# Minibinder mutations against a bacterial SGNH hydrolase-type esterase domain

A tyrosine on a target helix lay where the starting binder's first strand and helix converged. The target was a bacterial SGNH hydrolase-type esterase domain-containing protein, and the 77-residue minibinder paired strand with strand against it. All structures and binding effects here were predicted by computation, not measured.

Target sequence: MLSLPGVLEREKPALLILCHGGNDLLRRLDRQQTANNIRAMIRIARERGIGVILIAVPSPGLALSPAPFYREIAAEMKIPLEEEALTGVLSDGSLRSDYIHPNAAGYRRLALSISALLKEKGAVE

Starting binder: QKKKIFRILIIFQIAGPGDEEDIKAFLVLFLKNLLKFGEIDVEKSKVVVKEEEVEVTAVDEDSDVVYDIKLYYTFFV

Backbone model:
Amino acid sequence: MLSLPGVLEREKPALLILCHGGNDLLRRLDRQQTANNIRAMIRIARERGIGVILIAVPSPGLALSPAPFYREIAAEMKIPLEEEALTGVLSDGSLRSDYIHPNAAGYRRLALSISALLKEKGAVE
Amino acid sequence: QKKKIFRILIIFQIAGPGDEEDIKAFLVLFLKNLLKFGEIDVEKSKVVVKEEEVEVTAVDEDSDVVYDIKLYYTFFV
């Protein structure tokens, strides 16, 4: 895994858009550990004055749905969350190239959803 | 004109990198929607694609802000 502190110190972004945990969920790793790692990433960015928004990744199951810990993290840490967009894309066969990758149309849908969230929350100028 | 740089870092780890062209299109469309104005000027925009990252810098003469987006997808898989 890349060093997040090193990347943030090099890039000095104003905003971090964090979509993380997809591999963990696919590999069925411990969800509490996955959630705690995401909390640590958010904390690392915020300590440096970097704004953060979180993108929920769907959890596998009978039907795709966002993993519940994303909502918990966003509420606890008071950051914006895009909860439904990626799940919606990956649940729609016309928007994905396989079960885990959006196709071109899916990526367009995701781009529109994320940009709308940023404008709504005043996260960009 | 002096412009302000607004840098966005995207960490996009869902399950591997996907199709490079689709990710490029995602970044371009994302910037276009943020600016709310016409097409991004490709000659003034820089798109750098490396194995583990994609970077797009959009310049709009009518905006006081230059958006610089860097996406890391080595967190995919």

Each mutant was made from, and compared with, the working design, meaning the best so far. Mutations were carried forward only where stated.

## Strand 4 and the loops

Y67K replaced a strand 4 tyrosine that grazed target Val124 and Glu125. Its predicted effect was to reduce binding. The mutant could not be placed reliably, leaving the cause unclear.

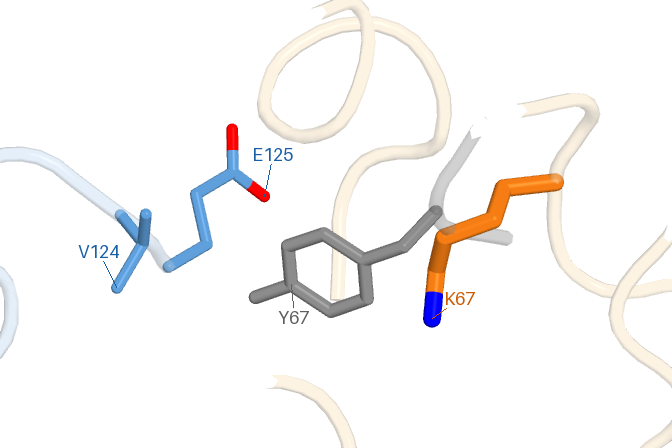
Y67K laid onto the earlier pose, with the old side chain gray, the new one orange, and target Val124 and Glu125 blue. Dashes in these pictures mark polar contacts in a single prediction; the discussion ignores those that don't recur across predictions.

I14L altered a loop residue in light contact with target residues including Cys19, Leu86 and Pro102. Swapped into the working design, it did not alter predicted binding. Leucine packed against Leu86, apparently an equivalent hydrophobic fit.

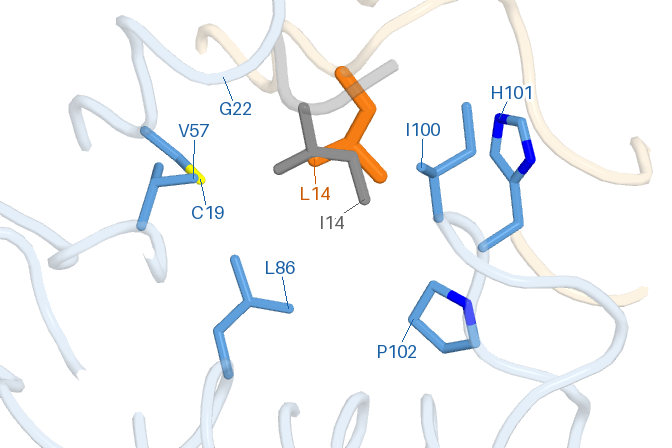
I14L near target Cys19, Leu86 and Pro102.

F76I changed a loop phenylalanine that brushed target Asn23. The computed call was improved binding, and the mutation was kept. Isoleucine lay loosely by target Leu2, Ser3 and Leu4. Binder Gly16 gained a backbone hydrogen bond to target His101, while binder Gln13 lost one to target Gly21, so the benefit may have been indirect.

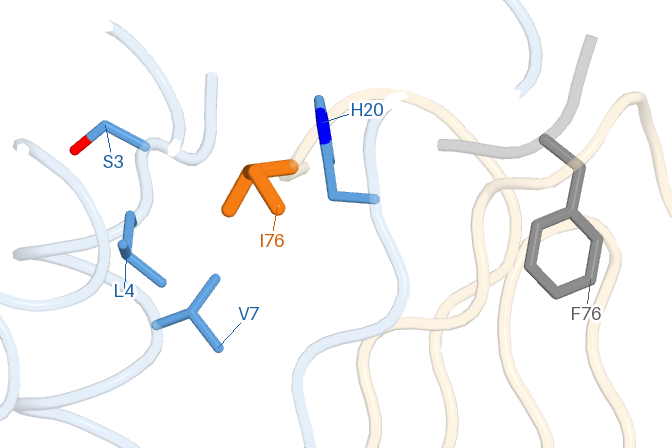
F76I near target Ser3, Leu4 and Val7, with the old binder laid onto the new pose.

## Strand 1 and its surroundings

F12Y/G18I/I76Q changed strand residue Phe12, which rested on target Cys19 and Tyr107, and two loop residues: Gly18, near target His101 and Tyr107, and Ile76, near the target's N-terminus. Binding was expected to hold. Tyr12 kept the packing and added a hydrogen bond to Tyr107, while Ile18 and Gln76 made only glancing contacts. Opposing effects could have cancelled.

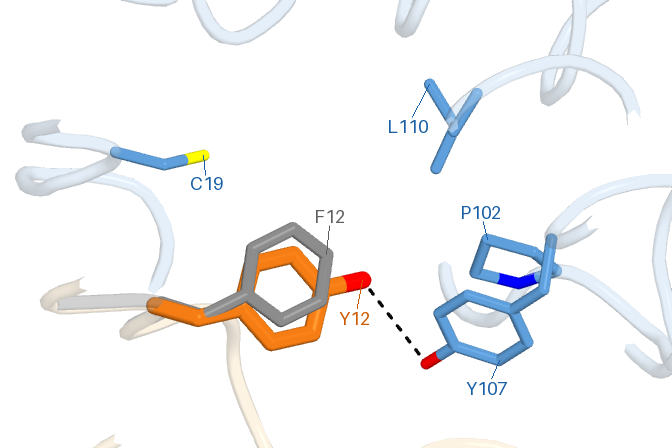
F12Y beside target Cys19, Tyr107 and Leu110.

I10S/I14T/Y72V replaced Ile10, packed against target Ile17; Ile14, loosely against Cys19 and its surroundings; and Tyr72, which touched target Val7 and hydrogen-bonded to Arg10. The modelled effect was a large reduction in binding. No dependable pose emerged. Lost hydrophobic packing is a plausible cause, but no single mutation could be blamed.

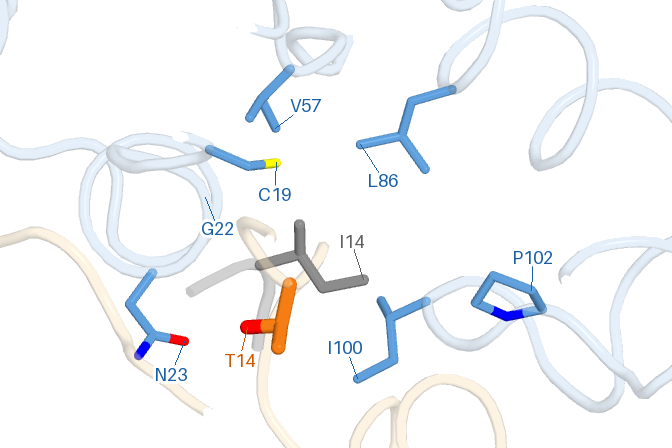
I14T laid onto the earlier pose, near target Cys19, Val57 and Leu86.

## The helix and the loop before it

F26K replaced a helix phenylalanine lying against target Tyr107, Leu110, Ala111 and Ile114. In the working design it greatly boosted predicted binding, and it was carried forward. Lys26 packed against target Asn103 and Tyr107, binder Phe12 reached Leu110, and binder Phe30 now occupied the former Phe26 patch. Lysine's long chain and charged tip may have suited the polar rim and let the helix reseat.

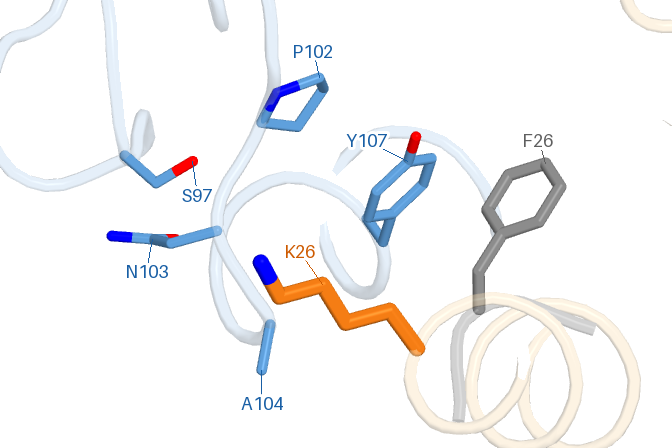
F26K near target Asn103 and Tyr107, with the old binder laid onto the new pose.

G38L added a side chain at the helix end, where glycine had no stable target contact. The prediction was unchanged binding. Leucine reached target Ser115, Leu118, Lys119 and Val124, but losses elsewhere, including binder Phe6 against target Leu15, may have offset this.

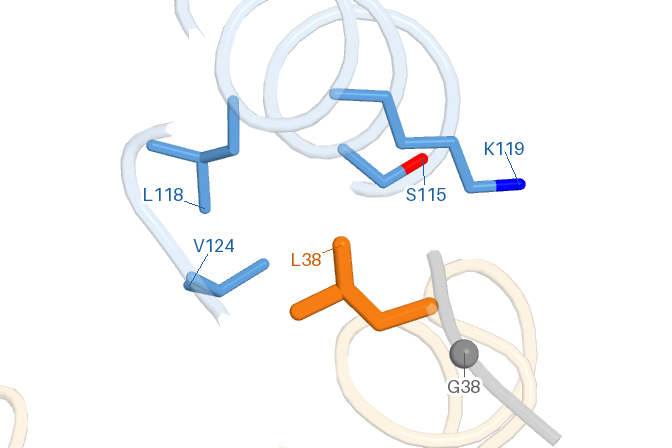
G38L with target Ser115, Leu118, Lys119 and Val124.

I14L was tried again, with Ile14 now packed against target Cys19 and Leu86. The model expected binding to hold. Leucine touched both only lightly, suggesting that close packing here mattered little.

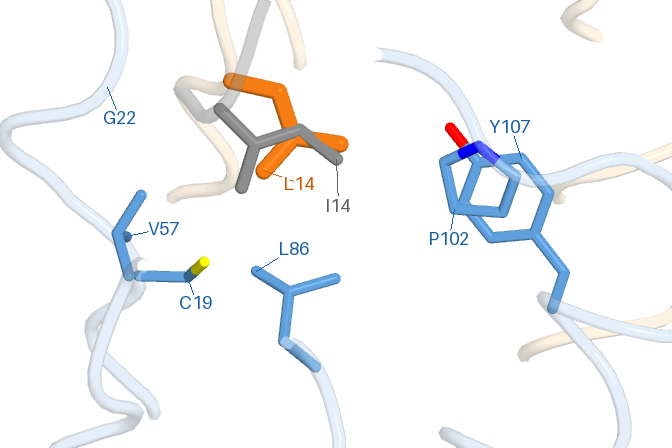
I14L near target Cys19, Leu86 and Tyr107.

I14P put proline in place of the same isoleucine against Cys19 and Leu86. It did essentially nothing to predicted binding. Proline's contacts were faint, and binder Gln13 and Gly16 lost hydrogen bonds to target Gly21 and His101, respectively. The position seemed tolerant of different nonpolar shapes.

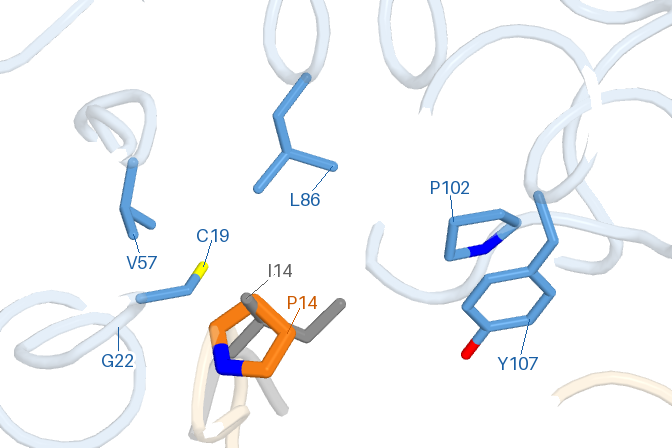
I14P near target Cys19, Gly22 and Leu86.

L27N exchanged a helix leucine that rested on target Tyr107. The swap severely impaired modelled binding. Asparagine hardly reached the ring, and the binder shifted. A polar amide was probably a poor substitute for leucine against this aromatic surface.

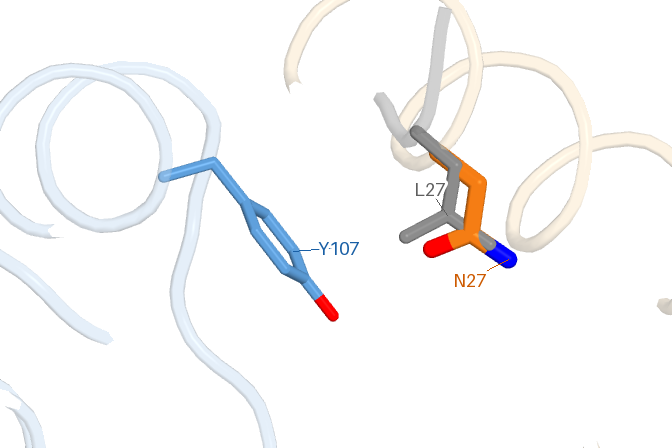
L27N beside target Tyr107.

## The sheet and its flanking contacts

V47A shortened a strand 2 valine with no persistent target contact. The computed call was weakened binding. Alanine made no lasting contact either, but binder Phe6 lost packing on target Leu15 and Glu125, and binder Leu34 on Leu118. Valine may have supported the fold that positioned them.

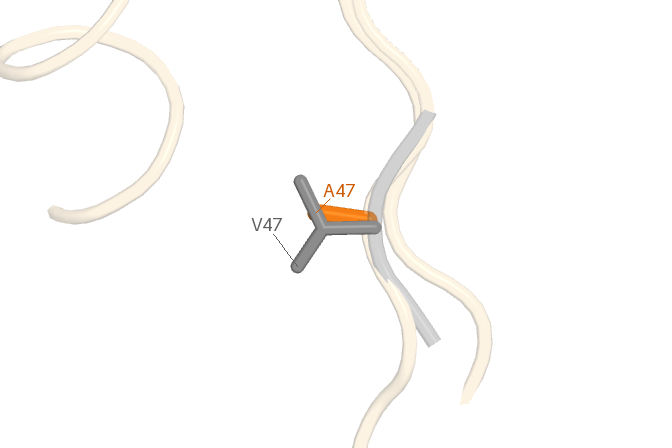
V47A, with no target residue close enough to draw.

F6L/A15D/F30L changed strand residue Phe6, on target Ala14, Leu15, Val124 and Glu125; loop residue Ala15, on target Ile100 and His101; and helix residue Phe30, on target Tyr107, Leu110, Ala111 and Ile114. Binding was expected to fall. Leu6 only skimmed Ala14, Asp15 moved to target Asn23, and Leu30 missed Ile114. The leucines may have underfilled the aromatic sites, though the new charge could also have contributed.

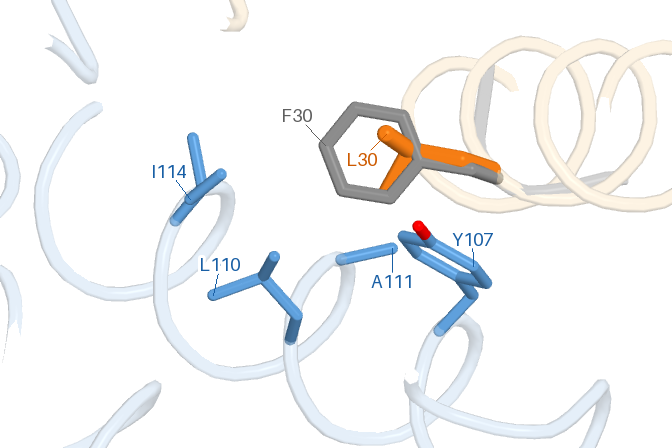
F30L against target Tyr107, Leu110, Ala111 and Ile114.

F6W enlarged the ring between target Ala14, Leu15, Val124 and Glu125. Its predicted effect was to reduce binding sharply. Tryptophan kept only Ala14 and Val124, suggesting that its bulk fitted poorly between the target's strand and C-terminus.

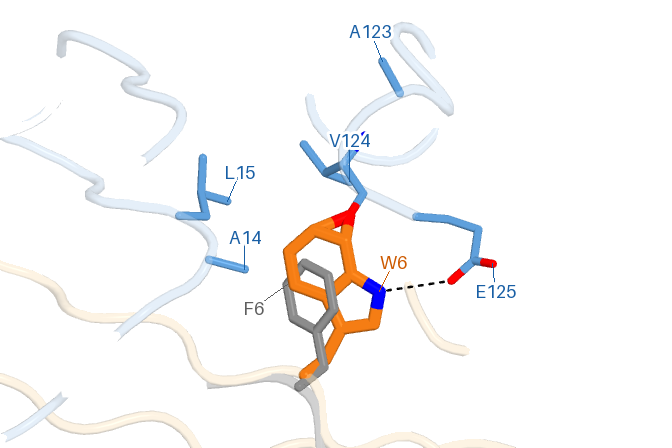
F6W among target Ala14, Leu15, Val124 and Glu125.

I76Q, this time alone, replaced a loop isoleucine now packed against target Asn23. Introduced into the working design, it strongly impaired computed binding. Glutamine found no stable contact. Since the earlier triple mutant had tolerated it, the cost probably depended on the pose or the accompanying mutations.

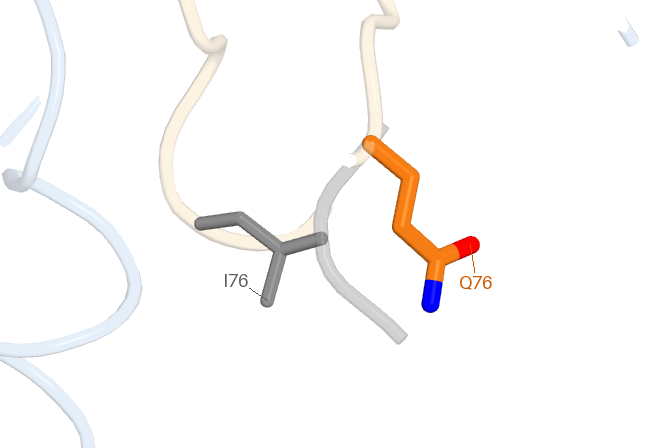
I76Q, with the old binder laid onto the new pose and no target residue close enough to draw.

V65H changed a strand 4 valine that just reached target Glu125. The prediction was weakened binding. Histidine's contact was similarly slight, but binder Lys4 lost its salt bridge to Glu125 and binder Phe6 its packing on Val124. The ring may have disturbed its neighbours around the target's tail.

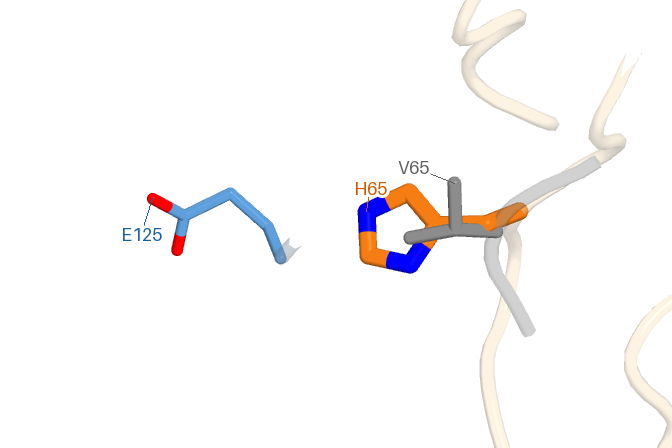
V65H near target Glu125.

Y67N replaced the tyrosine that by now packed against target Val124 and hydrogen-bonded to the Glu125 backbone. The model expected binding to fall steeply. Asparagine held neither contact, and the pose moved. Together with Y67K, this suggested that the aromatic side chain helped seat this edge of the binder.

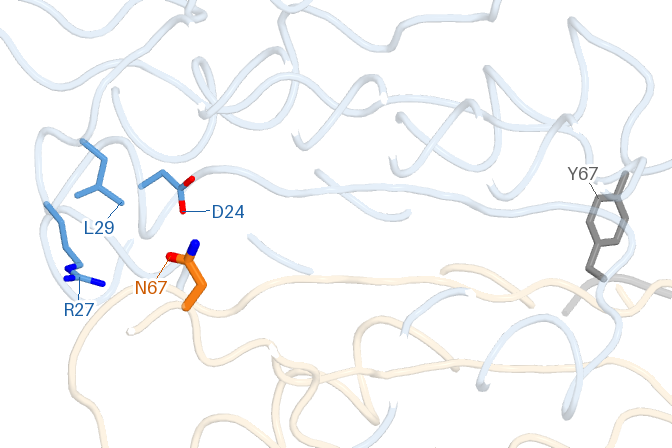
Y67N with target Asp24, Arg27 and Leu29, the old binder laid onto the new pose.

## Both ends of the helix

P17Q/F30V/F37L changed loop residue Pro17, which grazed target His101; Phe30, on the patch from target Tyr107 to Ile114; and helix residue Phe37, which packed against target Ser115, Leu118 and Val124 and made a backbone hydrogen bond to Ser115. The modelled effect was much weaker binding. The mutant had no trustworthy pose. Removing both rings may have undermined the helix face, though the mutations were not separated.

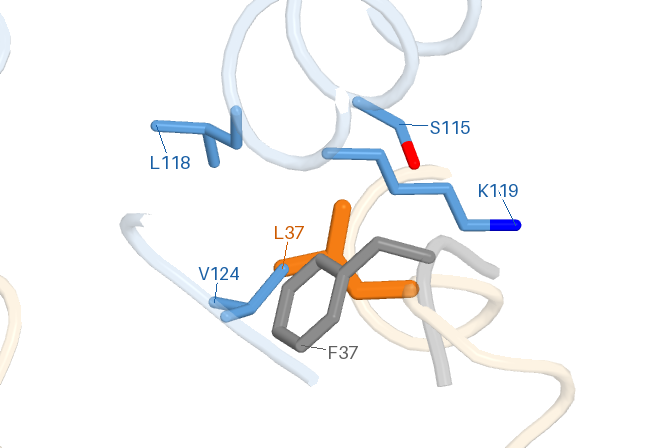
F37L with target Ser115, Leu118, Lys119 and Val124.

G18I/G38L/E39G changed Gly18, lightly touching target His101, and Gly38 and Glu39, neither in steady contact. Swapped in, the combination boosted predicted binding and was kept. Ile18 packed against His101, and Leu38 against target Ser115, Leu118, Lys119 and Val124, while Gly39 had no lasting partner. G38L alone had been neutral, as had an earlier mutant containing G18I. A flexible Gly39 might have helped the added packing settle, but the credit could not be divided.

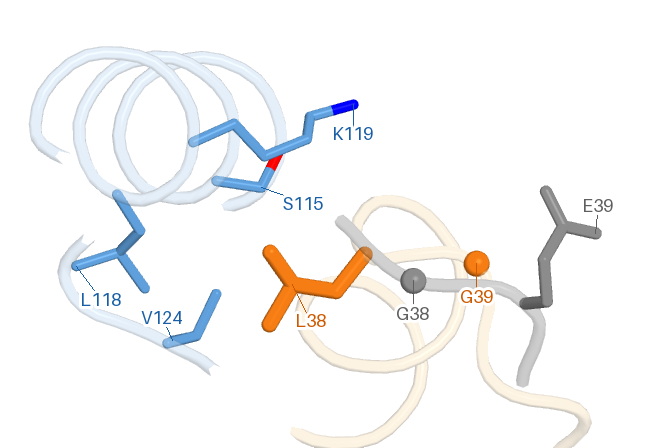
G38L/E39G near target Ser115, Leu118, Lys119 and Val124.

## The whole interface

The best design carried G18I/F26K/G38L/E39G/F76I. It was predicted to bind far better than the start, with a confidently modelled interface.

Final binder: QKKKIFRILIIFQIAGPIDEEDIKAKLVLFLKNLLKFLGIDVEKSKVVVKEEEVEVTAVDEDSDVVYDIKLYYTFIV

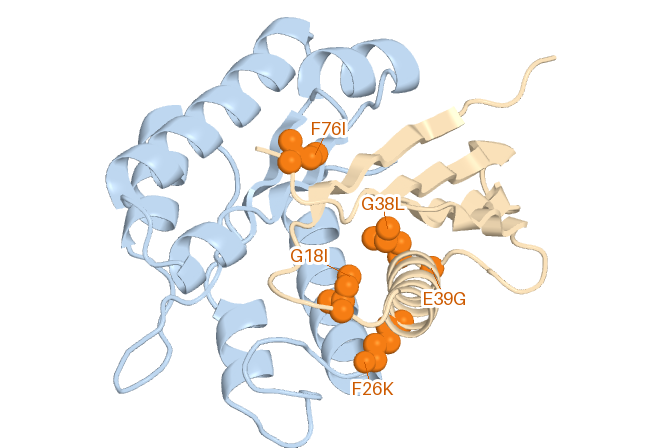
The final complex, with the target pale blue, the binder pale orange, and side chains differing from the start as orange spheres.

The predictions favored a binder strand paired with target Ala14 to Cys19, with hydrophobic side chains at binder positions 8 to 12 and Gln13 hydrogen-bonding to the target loop beyond. On the binder helix, they favored lysine over phenylalanine at 26, leucine at 27 against target Tyr107, and large nonpolar residues at 30, 34 and 37, although 30 and 37 were changed only in combinations and 34 never. Ile18 and Leu38 were favored as a set with Gly39.

Near the target's C-terminus, the preferred binder residues were Phe6, Val65 and Tyr67, with Lys4 supplying a salt bridge. Elsewhere, Val47 and Ile76 were preferred, and position 14 accepted several nonpolar side chains. The predictions argued against tryptophan at 6, asparagine at 27, alanine at 47, histidine at 65, lysine or asparagine at 67, and glutamine on its own at 76.